# Refining a nanobody against an Aspergillus phospholipase/carboxylesterase

A leucine on a surface loop stands out at this site on the target, an Aspergillus phospholipase/carboxylesterase, because both the framework and CDR3 of the starting nanobody close around it.

Target sequence: MPGSKPYPAPLVIAPQRSDRHTHTLILLHGRGSNGERFGQVFLESTHIARRLPTVKFVFPTARKRRSTVLKRIPINQWFDNYSLEDPNTRTDLQVDGLEESIFVLRGLIDEEARLLNGEYSRVIIGGLSQGCATSVLCLLGGFPEDGEIKQLGGFIGMSGWLPFQREISRLLGSSKDESVTDDDDPFSHDDEDGEDVPGHVQAINHIRDILDLSAL

Starting nanobody: QVQLQESGGGLVQAGGSLRLSCAASGTISGFYLTGWYRQAPGKEREFVATIKDNGSIYYADSVKGRFTISRDNAKNTVYLQMNSLKPEDTAVYYCAVFLAAPFGRLPDRLYWGQGTQVTVSS

Backbone model:
């Protein structure tokens, strides 16, 4: 359950221009790593902090979760996986971790947007490996409905995948015939409920259901 | 890319001791765990002990106080000292290395050794 164990503090790298914070980049590490190690490698390899001196970097650390692959050793992971080779195996194991981790990620996004005068478009998210998987699902699922649109500024994915890709792809390819046959009856439209929802909306609502968010 | 070789298994009477070694070859960098697992006939492979790259150690409850994991970085070798052995410790013991891909590469990897038999007679 969310909040049953505290999450470690993220590694935070302030903008190199101490007088100006224009954007925040939140990046999630891969399975078994942490924000400190991933953040160090990312910044040393890309040199991006010097190139973007008004950008703040936030590297959160996943809480420890028992790993099925490692026979219940607790490691820092956003969600558990049955297989390192095929992320589509036993995806039921992924749901609790993804819901909880994305709830935490939404909280980080909200806080950084607040520090940026409520401008969600100045917050960029992403990650490496399962961190990418977690953050892309967060991006696609969005936020709880509150009457305000929260569009993020961008996404940076590194060596990731889309959780539940098979089911999402199936829903994207589905649609009902929305044609109107005026020859018979102007009232004979059959797109009146959620079962007539376009495939892309069905896919998003599937993600939102997994994340315990209401349908759009 | 990582090869693991266990040694030190054998037959021992209950109450006795053995020391297992796991020599690793190949490049290990970034975040990793080295650990010992065991599999008794007809049972699933289970966790025994692990040591992280930062030195943190975890033990399965069934072996706490009897087994000690340690590492010699100069030899790239991890050891499992097994004391007060019981017949239920009889199993094939496997060394494993979990390597978290540090940046922009393949999925995380779990490497296994070939295993070494430990038999504890009553």
């Amino acid at each position: 359950m969310p909040g049953s164990k505290p999450y470690p503090a993220p590694l935070v790298i302030a903008p190199q221009r101490s007088d100006r914070h224009t954007h925040t980049l939140i990046l999630l590490h891969g399975r078994g790593s942490n924000g400190e190690r991933f953040g160090q490698v990312f910044l040393e390899s890309t040199h991006i902090a010097r190139r973007l001196p008004t950008v703040k970097f936030v590297f959160p650390t996943a809480r420890k979760r028992r790993s099925t692959v490692l026979k219940r050793i607790p490691i820092n992971q956003w969600f558990d996986n049955y297989s390192l080779e095929d992320p589509n195996t036993r995806t039921d194991l992924q749901v609790d971790g993804l819901e909880e981790s994305i709830f935490v990620l939404r909280g980080l996004i909200d806080e950084e947007a607040r520090l940026l005068n409520g401008e969600y478009s100045r917050v960029i998210i992403g990650g490496l490996s399962q961190g990418c998987a977690t953050s892309v699902l967060c991006l696609l699922g969005g936020f709880p409905e509150d009457g305000e649109i929260k569009q993020l500024g961008g996404f940076i994915g590194m060596s990731g995948w889309l959780p539940f890709q098979r089911e999402i792809s199936r829903l994207l390819g589905s649609s009902k015939d929305e044609s109107v046959t005026d020859d018979d009856d102007p009232f004979s439209h059959d797109d009146e409920d959620g079962e007539d929802v376009p495939g892309h909306v069905q896919a998003i609502n599937h993600i939102r259901d997994i994340l315990d968010l209401s349908a759009l | 890319q990582v090869q693991l070789q266990e040694s030190g298994g054998g037959l021992v009477q209950a109450g006795g001791s053995l020391r297992l070694s796991c020599a690793a070859s190949g490049t290990i960098s970034g975040f990793y765990l080295t650990g010992w697992y065991r599999q008794a006939p007809g049972k699933e492979r289970e966790f025994v002990a692990t040591i992280k790259d930062n030195g943190s150690i975890y033990y399965a409850d069934s072996v706490k106080g009897r087994f000690t994991i340690s590492r010699d970085n100069a030899k790239n070798t991890v050891y499992l000292q097994m004391n007060s052995l019981k017949p239920e410790d009889t199993a094939v013991y496997y060394c494993a290395v979990f390597l978290a891909a540090p940046f922009g590469r393949l999925p995380d990897r779990l490497y296994w050794g070939q295993g070494t038999q430990v038999t504890v007679s009553s």

Residues are numbered sequentially along each chain, without an antibody numbering scheme. All structures and effects described here are computed predictions, and none has been checked by experiment.

That leucine is the target's Leu70, contacted by the binder's Tyr37, Phe98 and Leu110. Elsewhere, the binder's Asp53 and Asp108 form salt bridges with the target's Arg37 and Arg31, respectively. Each design adds a mutation to the template, the best sequence so far, and is compared with it.

## CDR1 and CDR2 around the target's Arg37

We begin by changing phenylalanine 31 to methionine in CDR1, where the ring rests against the target's Gly32, Ser33 and Arg37. Modelled against the target, the variant shows essentially no change in affinity. Methionine keeps the contacts with Ser33 and Arg37, and the binder's Phe103 picks up the target's Thr46. A flexible hydrophobic chain seems an adequate substitute, but the template stays as it is.

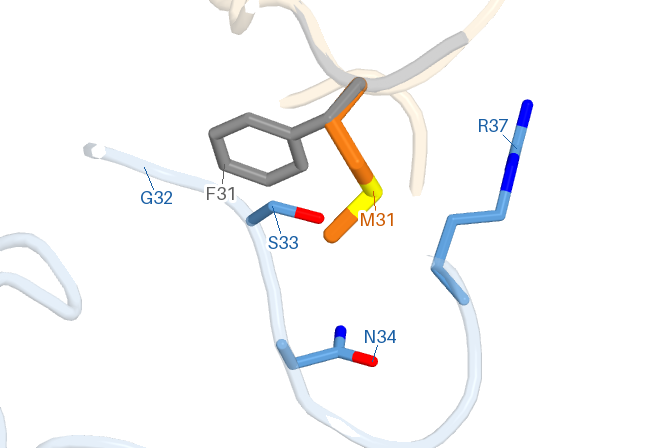
Phenylalanine 31 to methionine beside the target's Gly32, Ser33 and Arg37, with the old side chain gray, the new one orange and target residues blue. Each close-up shows one of several predicted models, with close polar atoms joined by dashes; some don't hold up in repeat predictions, and the text doesn't count them.

In CDR2, the mutation aspartate 53 to leucine replaces the partner of the target's Arg37. Due to this change, the predicted interaction is severely undermined. The model finds no reliable binding arrangement. Leucine is similar in size but uncharged, so the lost salt bridge is the likely cause.

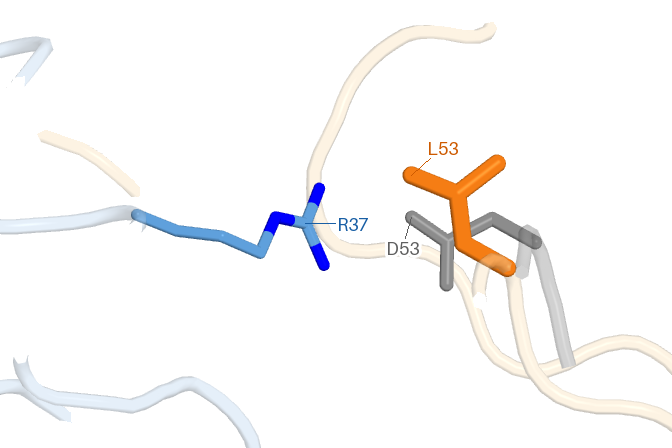
Aspartate 53 to leucine, with the target's Arg37.

Next comes phenylalanine 31 to tryptophan, enlarging the ring that lies on the target's Gly32, Ser33 and Arg37. When it is introduced, the modelled complex is weaker. Tryptophan makes no lasting contact, although the binder's Tyr32 now touches the target's Gly32 and hydrogen-bonds to its backbone. Since methionine is tolerated, the double ring may simply be too bulky.

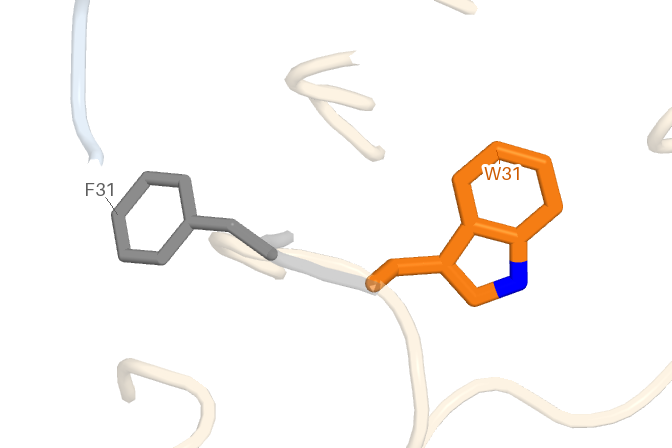
Phenylalanine 31 to tryptophan, with the old binder laid onto the new pose and no target residue near enough to draw.

The mutation tyrosine 58 to serine shrinks a CDR2 residue that has no consistent contact with the target. The binder bearing it is predicted to engage the target far less tightly than the template does, and its placement becomes uncertain. The template's contacts do not explain this, though the ring might support the shape of CDR2.

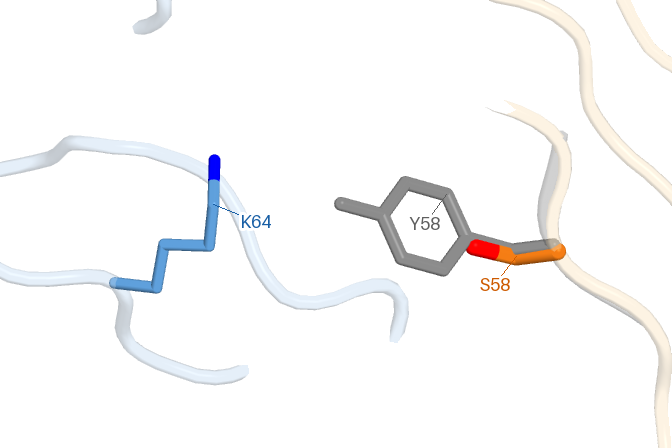
Tyrosine 58 to serine, laid onto the template's pose near the target's Lys64.

Another design takes aspartate 53 to tyrosine, putting a ring in place of the salt bridge to the target's Arg37. The likely effect is that binding gets weaker, again without a dependable pose. Aromatic rings can stack against arginine, but here that apparently cannot replace a negative charge.

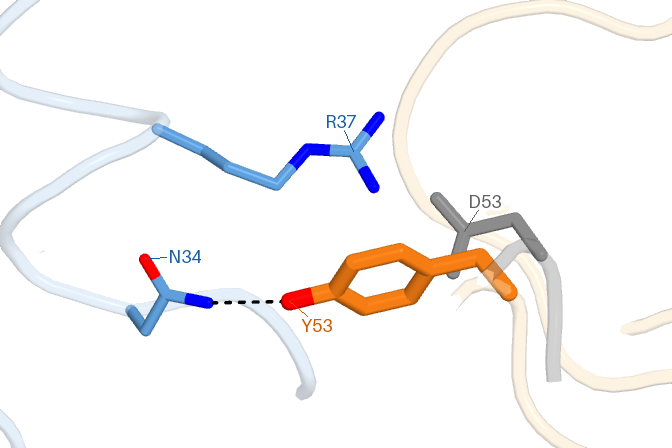
Aspartate 53 to tyrosine, beside the target's Asn34 and Arg37.

## Along CDR3

The binder's Leu110 lies against the target's Leu70, and we change leucine 110 to phenylalanine. Given this mutation, the binder is expected to bind much worse. No convincing complex emerges. Both side chains are hydrophobic, so shape is the probable issue: a rigid ring may not fit where the branched chain does.

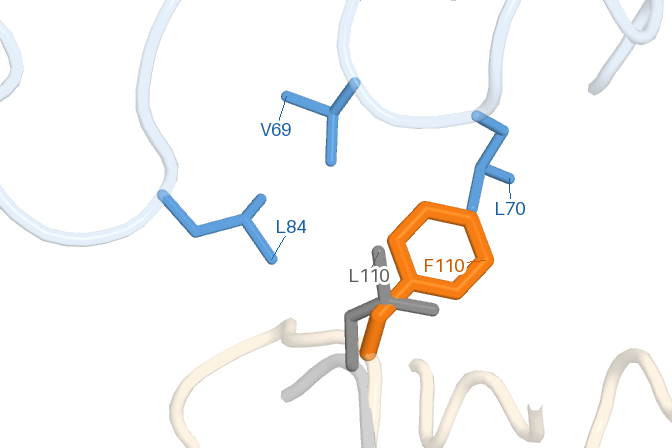
Leucine 110 to phenylalanine, laid onto the template's pose by the target's Val69, Leu70 and Leu84.

The mutation glycine 104 to arginine adds a long, charged side chain where the binder only grazes the target's Leu128 and Ser159. The variant shows a loss in computed affinity. Arginine merely brushes Ser159, and the neighbouring Phe103 loses the target's Phe38. Its bulk or charge may unsettle the loop without earning a contact in return.

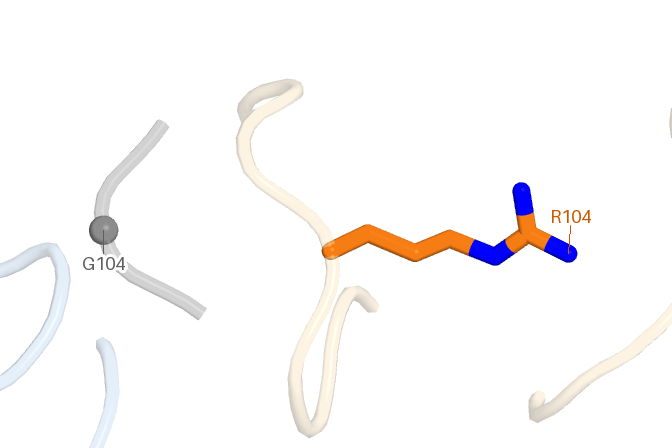
Glycine 104 to arginine, with the old binder laid onto the new pose and no target residue within drawing range.

Changing phenylalanine 98 to tyrosine adds a hydroxyl to a ring that sits against the target's Arg31, Leu70 and Leu84. The predicted interaction is largely undisturbed. Tyrosine touches the same residues, suggesting that the ring does the work and the hydroxyl adds little. The template keeps phenylalanine.

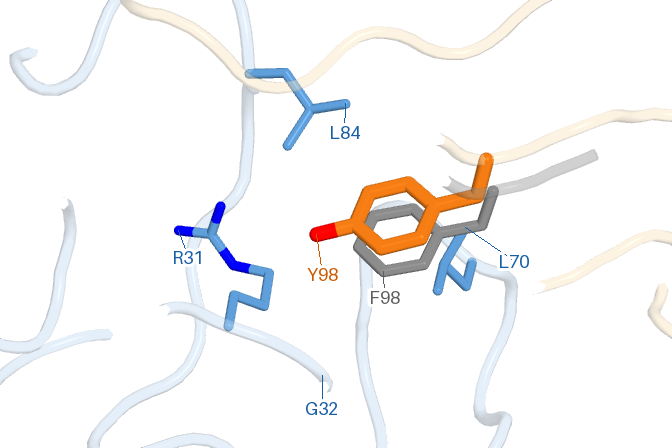
Phenylalanine 98 to tyrosine, among the target's Arg31, Gly32, Leu70 and Leu84.

With phenylalanine 98 to leucine, the side chain facing the target's Arg31, Leu70 and Leu84 stays hydrophobic but loses its ring. The modelled complex is much weaker, and the binder cannot be placed with confidence. Hydrophobicity alone appears insufficient, perhaps because only a broad, flat ring spans both the leucines and the arginine.

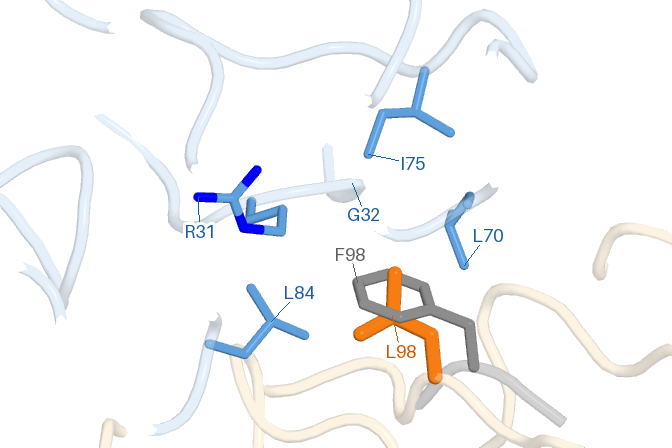
Phenylalanine 98 to leucine, with the target's Arg31, Leu70, Ile75 and Leu84.

## CDR2 opposite the target's Lys64

The binder's Lys52 sits close to the target's Lys64, pairing two positive charges. The mutation here is lysine 52 to tyrosine. This binder is predicted to engage the target far more tightly than the template does.

Tyrosine lies against the target's Lys64 and Pro74 and hydrogen-bonds to the Pro74 backbone. CDR1 adjusts too: Tyr32 gains contacts with the target's Gly32 and Ile75 and a hydrogen bond to the Asn76 backbone, while Phe31 leaves the target's Gly32 and Arg37. The gain probably combines relief of charge repulsion with new packing and hydrogen bonding. This design becomes the template.

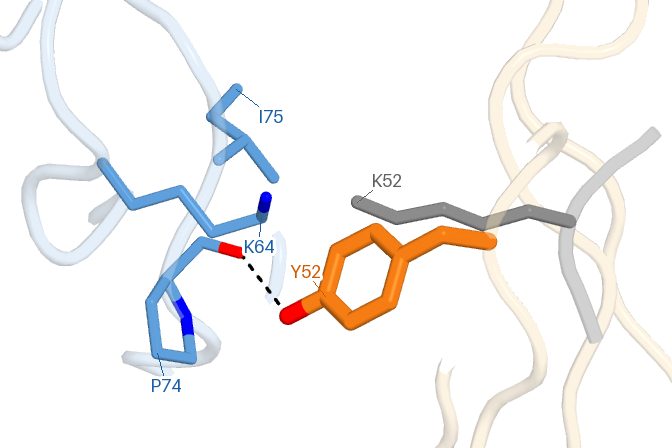
Lysine 52 to tyrosine, beside the target's Lys64, Pro74 and Ile75.

## CDR3 from its base to its tip

On the Tyr52 template, phenylalanine 98 to asparagine puts a small polar group where the ring meets the target's Arg31, Leu70 and Leu84. The likely effect is that binding gets much weaker. Asparagine retains only Leu70, and a hydrogen bond in this template between the binder's Gly104 backbone and the target's Ser159 disappears. Together with the tyrosine and leucine results, this points to a need for an aromatic ring.

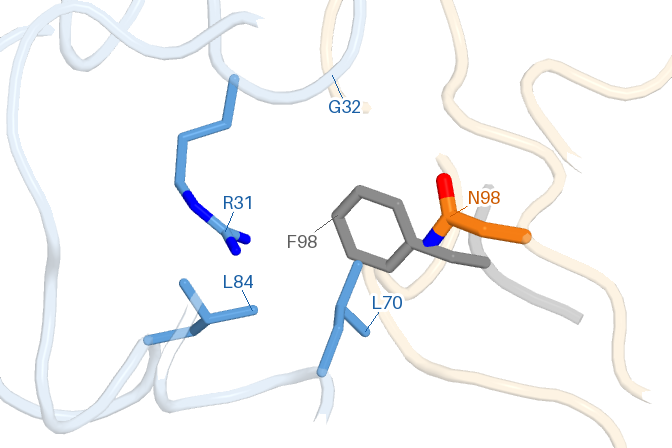
Phenylalanine 98 to asparagine, with the target's Arg31, Gly32, Leu70 and Leu84.

The binder's Phe103 nestles among the target's Phe38, Val41, Phe42, Leu128 and Met158. If we change phenylalanine 103 to leucine, the binder will likely bind about as well as before. Leucine touches only Val41, and the binder's Gly104 loses its bond to Ser159. The contacts do not explain why so much packing can go at so little cost.

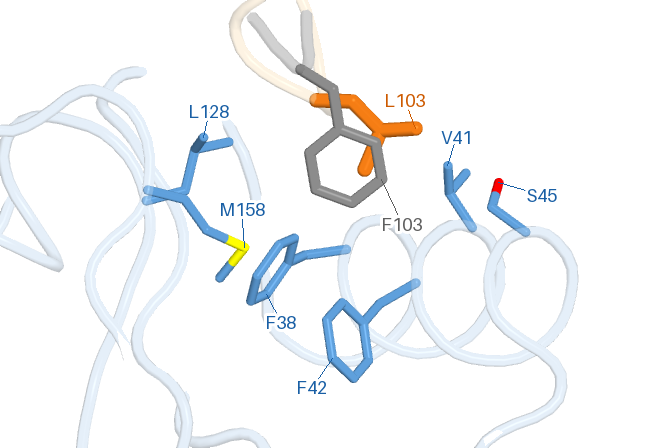
Phenylalanine 103 to leucine, near the target's Phe38, Val41, Phe42, Leu128 and Met158.

Next door, glycine 104 to glutamine alters the residue whose backbone bonds to the target's Ser159. The variant shows no real change in computed affinity. Glutamine has no stable target contact, so that bond seems dispensable. Arginine's penalty may reflect its charge or greater length, although it arose on a different template.

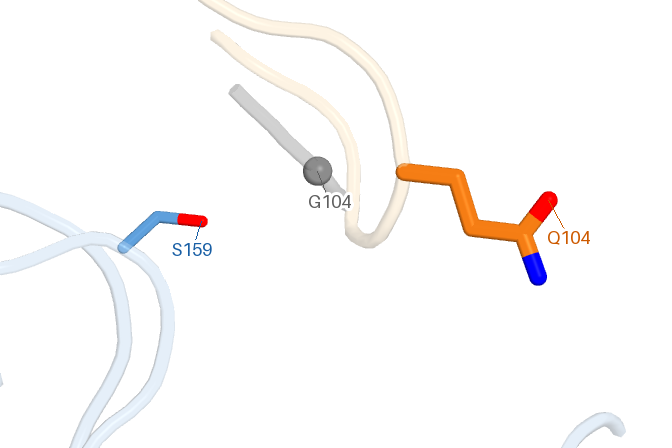
Glycine 104 to glutamine, with the target's Ser159.

The mutation phenylalanine 103 to alanine strips the whole ring from the target's hydrophobic patch around Phe38, Phe42 and Met158. The predicted interaction is essentially undisturbed. Like leucine, alanine keeps only Val41, and the bond from Gly104 to the target's Ser159 goes. The ring evidently contributes less than its contacts suggest, and none of these tolerated changes enters the template.

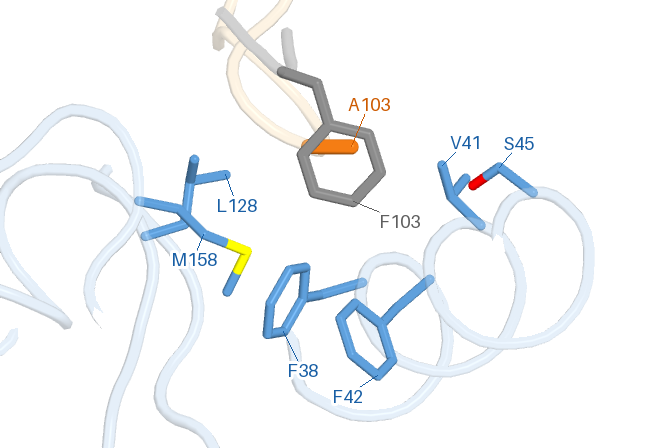
Phenylalanine 103 to alanine, facing the target's Phe38, Val41, Phe42 and Met158.

The binder's Pro102 only skims the target's Leu128. When proline 102 to threonine is introduced, the modelled complex is tighter. Threonine itself just brushes the target's Val41 and Leu128, but the binder's Phe103 gains Thr46 and its Leu106 gains Ser159, while Gly104 loses its hydrogen bond. Removing proline's backbone constraint may let the loop settle more comfortably. Thr102 joins Tyr52 in the template.

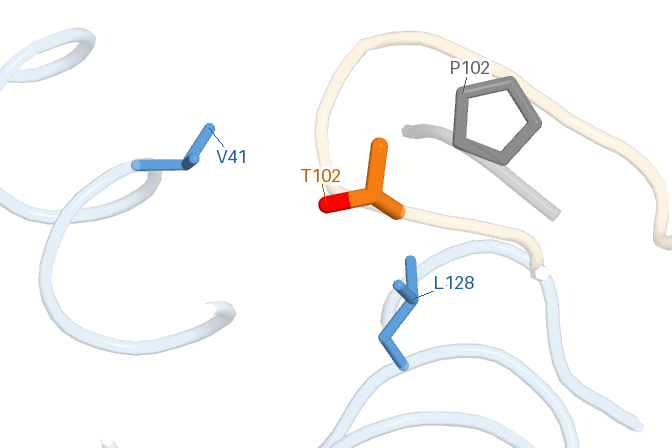
Proline 102 to threonine, near the target's Val41 and Leu128.

## Around the target's Gly32 and Arg37

The mutation aspartate 53 to glutamate lengthens the acid that rests on the target's Arg37 and pairs with its charge. This binder is expected to engage the target about as tightly as the template does. The salt bridge survives, while the binder's Asp108 gains packing on the target's Arg31 and its Leu106 leaves Ser159. Set beside leucine and tyrosine, glutamate suggests that charge matters more than exact length. Aspartate stays.

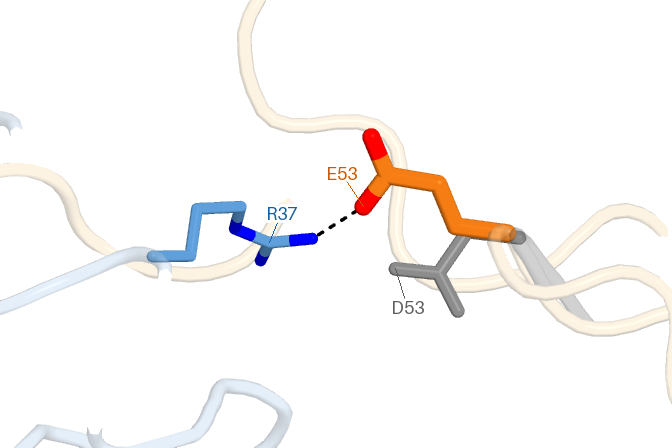
Aspartate 53 to glutamate, with the target's Arg37.

In CDR3, alanine 100 to isoleucine enlarges a side chain that touches the target's Gly32. The likely effect is that binding gets stronger. Isoleucine covers both Gly32 and Ser33, plausibly filling space that alanine leaves empty. In CDR1, Phe31 regains the target's Arg37 and Leu33 reaches Leu70, while Tyr32 gives up Gly32, Ile75 and Asn76. Ile100 is carried into the template.

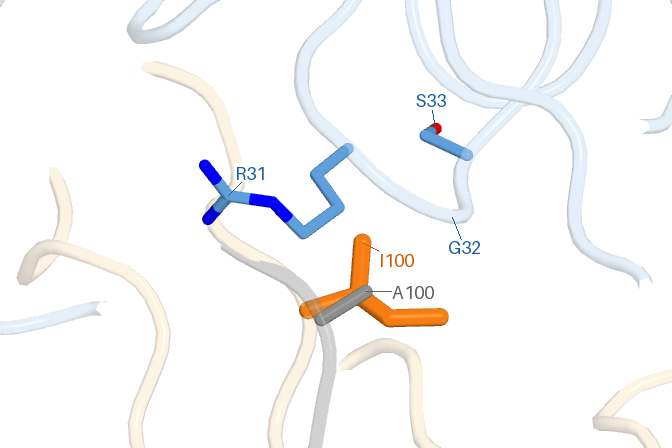
Alanine 100 to isoleucine, beside the target's Arg31, Gly32 and Ser33.

The adjacent mutation, leucine 99 to glutamate, puts a charge on a CDR3 residue with no persistent target contact. With it, the binder will likely bind much as before. Glutamate finds no steady partner either, which probably explains the indifference, and the template keeps leucine.

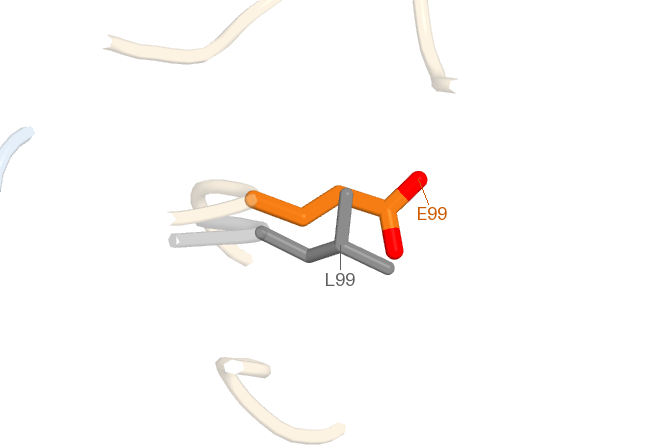
Leucine 99 to glutamate, with no target residue close enough to draw.

## What the target asks of a binder

The best design carries lysine 52 to tyrosine, proline 102 to threonine and alanine 100 to isoleucine. It is predicted to bind far better than the starting nanobody, with a confidently modelled interface.

Final nanobody: QVQLQESGGGLVQAGGSLRLSCAASGTISGFYLTGWYRQAPGKEREFVATIYDNGSIYYADSVKGRFTISRDNAKNTVYLQMNSLKPEDTAVYYCAVFLIATFGRLPDRLYWGQGTQVTVSS

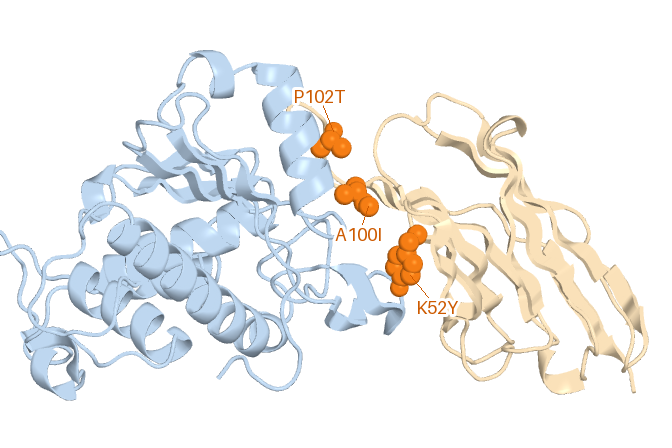
The final complex, with the target pale blue, the binder pale orange and the side chains that differ from the start as orange spheres.

The predictions favor an aromatic ring at binder position 98, against the target's Arg31, Leu70 and Leu84, with leucine at 110 also meeting Leu70. They favor an acid at 53 for the target's Arg37 and tyrosine at 52 for Pro74. They also favor keeping Tyr58, which in the final model lies on the target's Pro74 and hydrogen-bonds to Arg66. The binder's Tyr37 and Asp108 keep their bonds to the target's Leu70 backbone and Arg31, but neither is tested by mutation.

Isoleucine at binder position 100 suits the target's Gly32 and Ser33, and threonine is preferred to proline at 102. Position 31 accepts phenylalanine or methionine, while 99 and 103 tolerate the changes tried.

The models argue against a positive charge facing the target's Lys64, an uncharged residue at 53 and loss of the ring at 58 or 98. They also disfavor tryptophan at 31, arginine at 104 and phenylalanine at 110.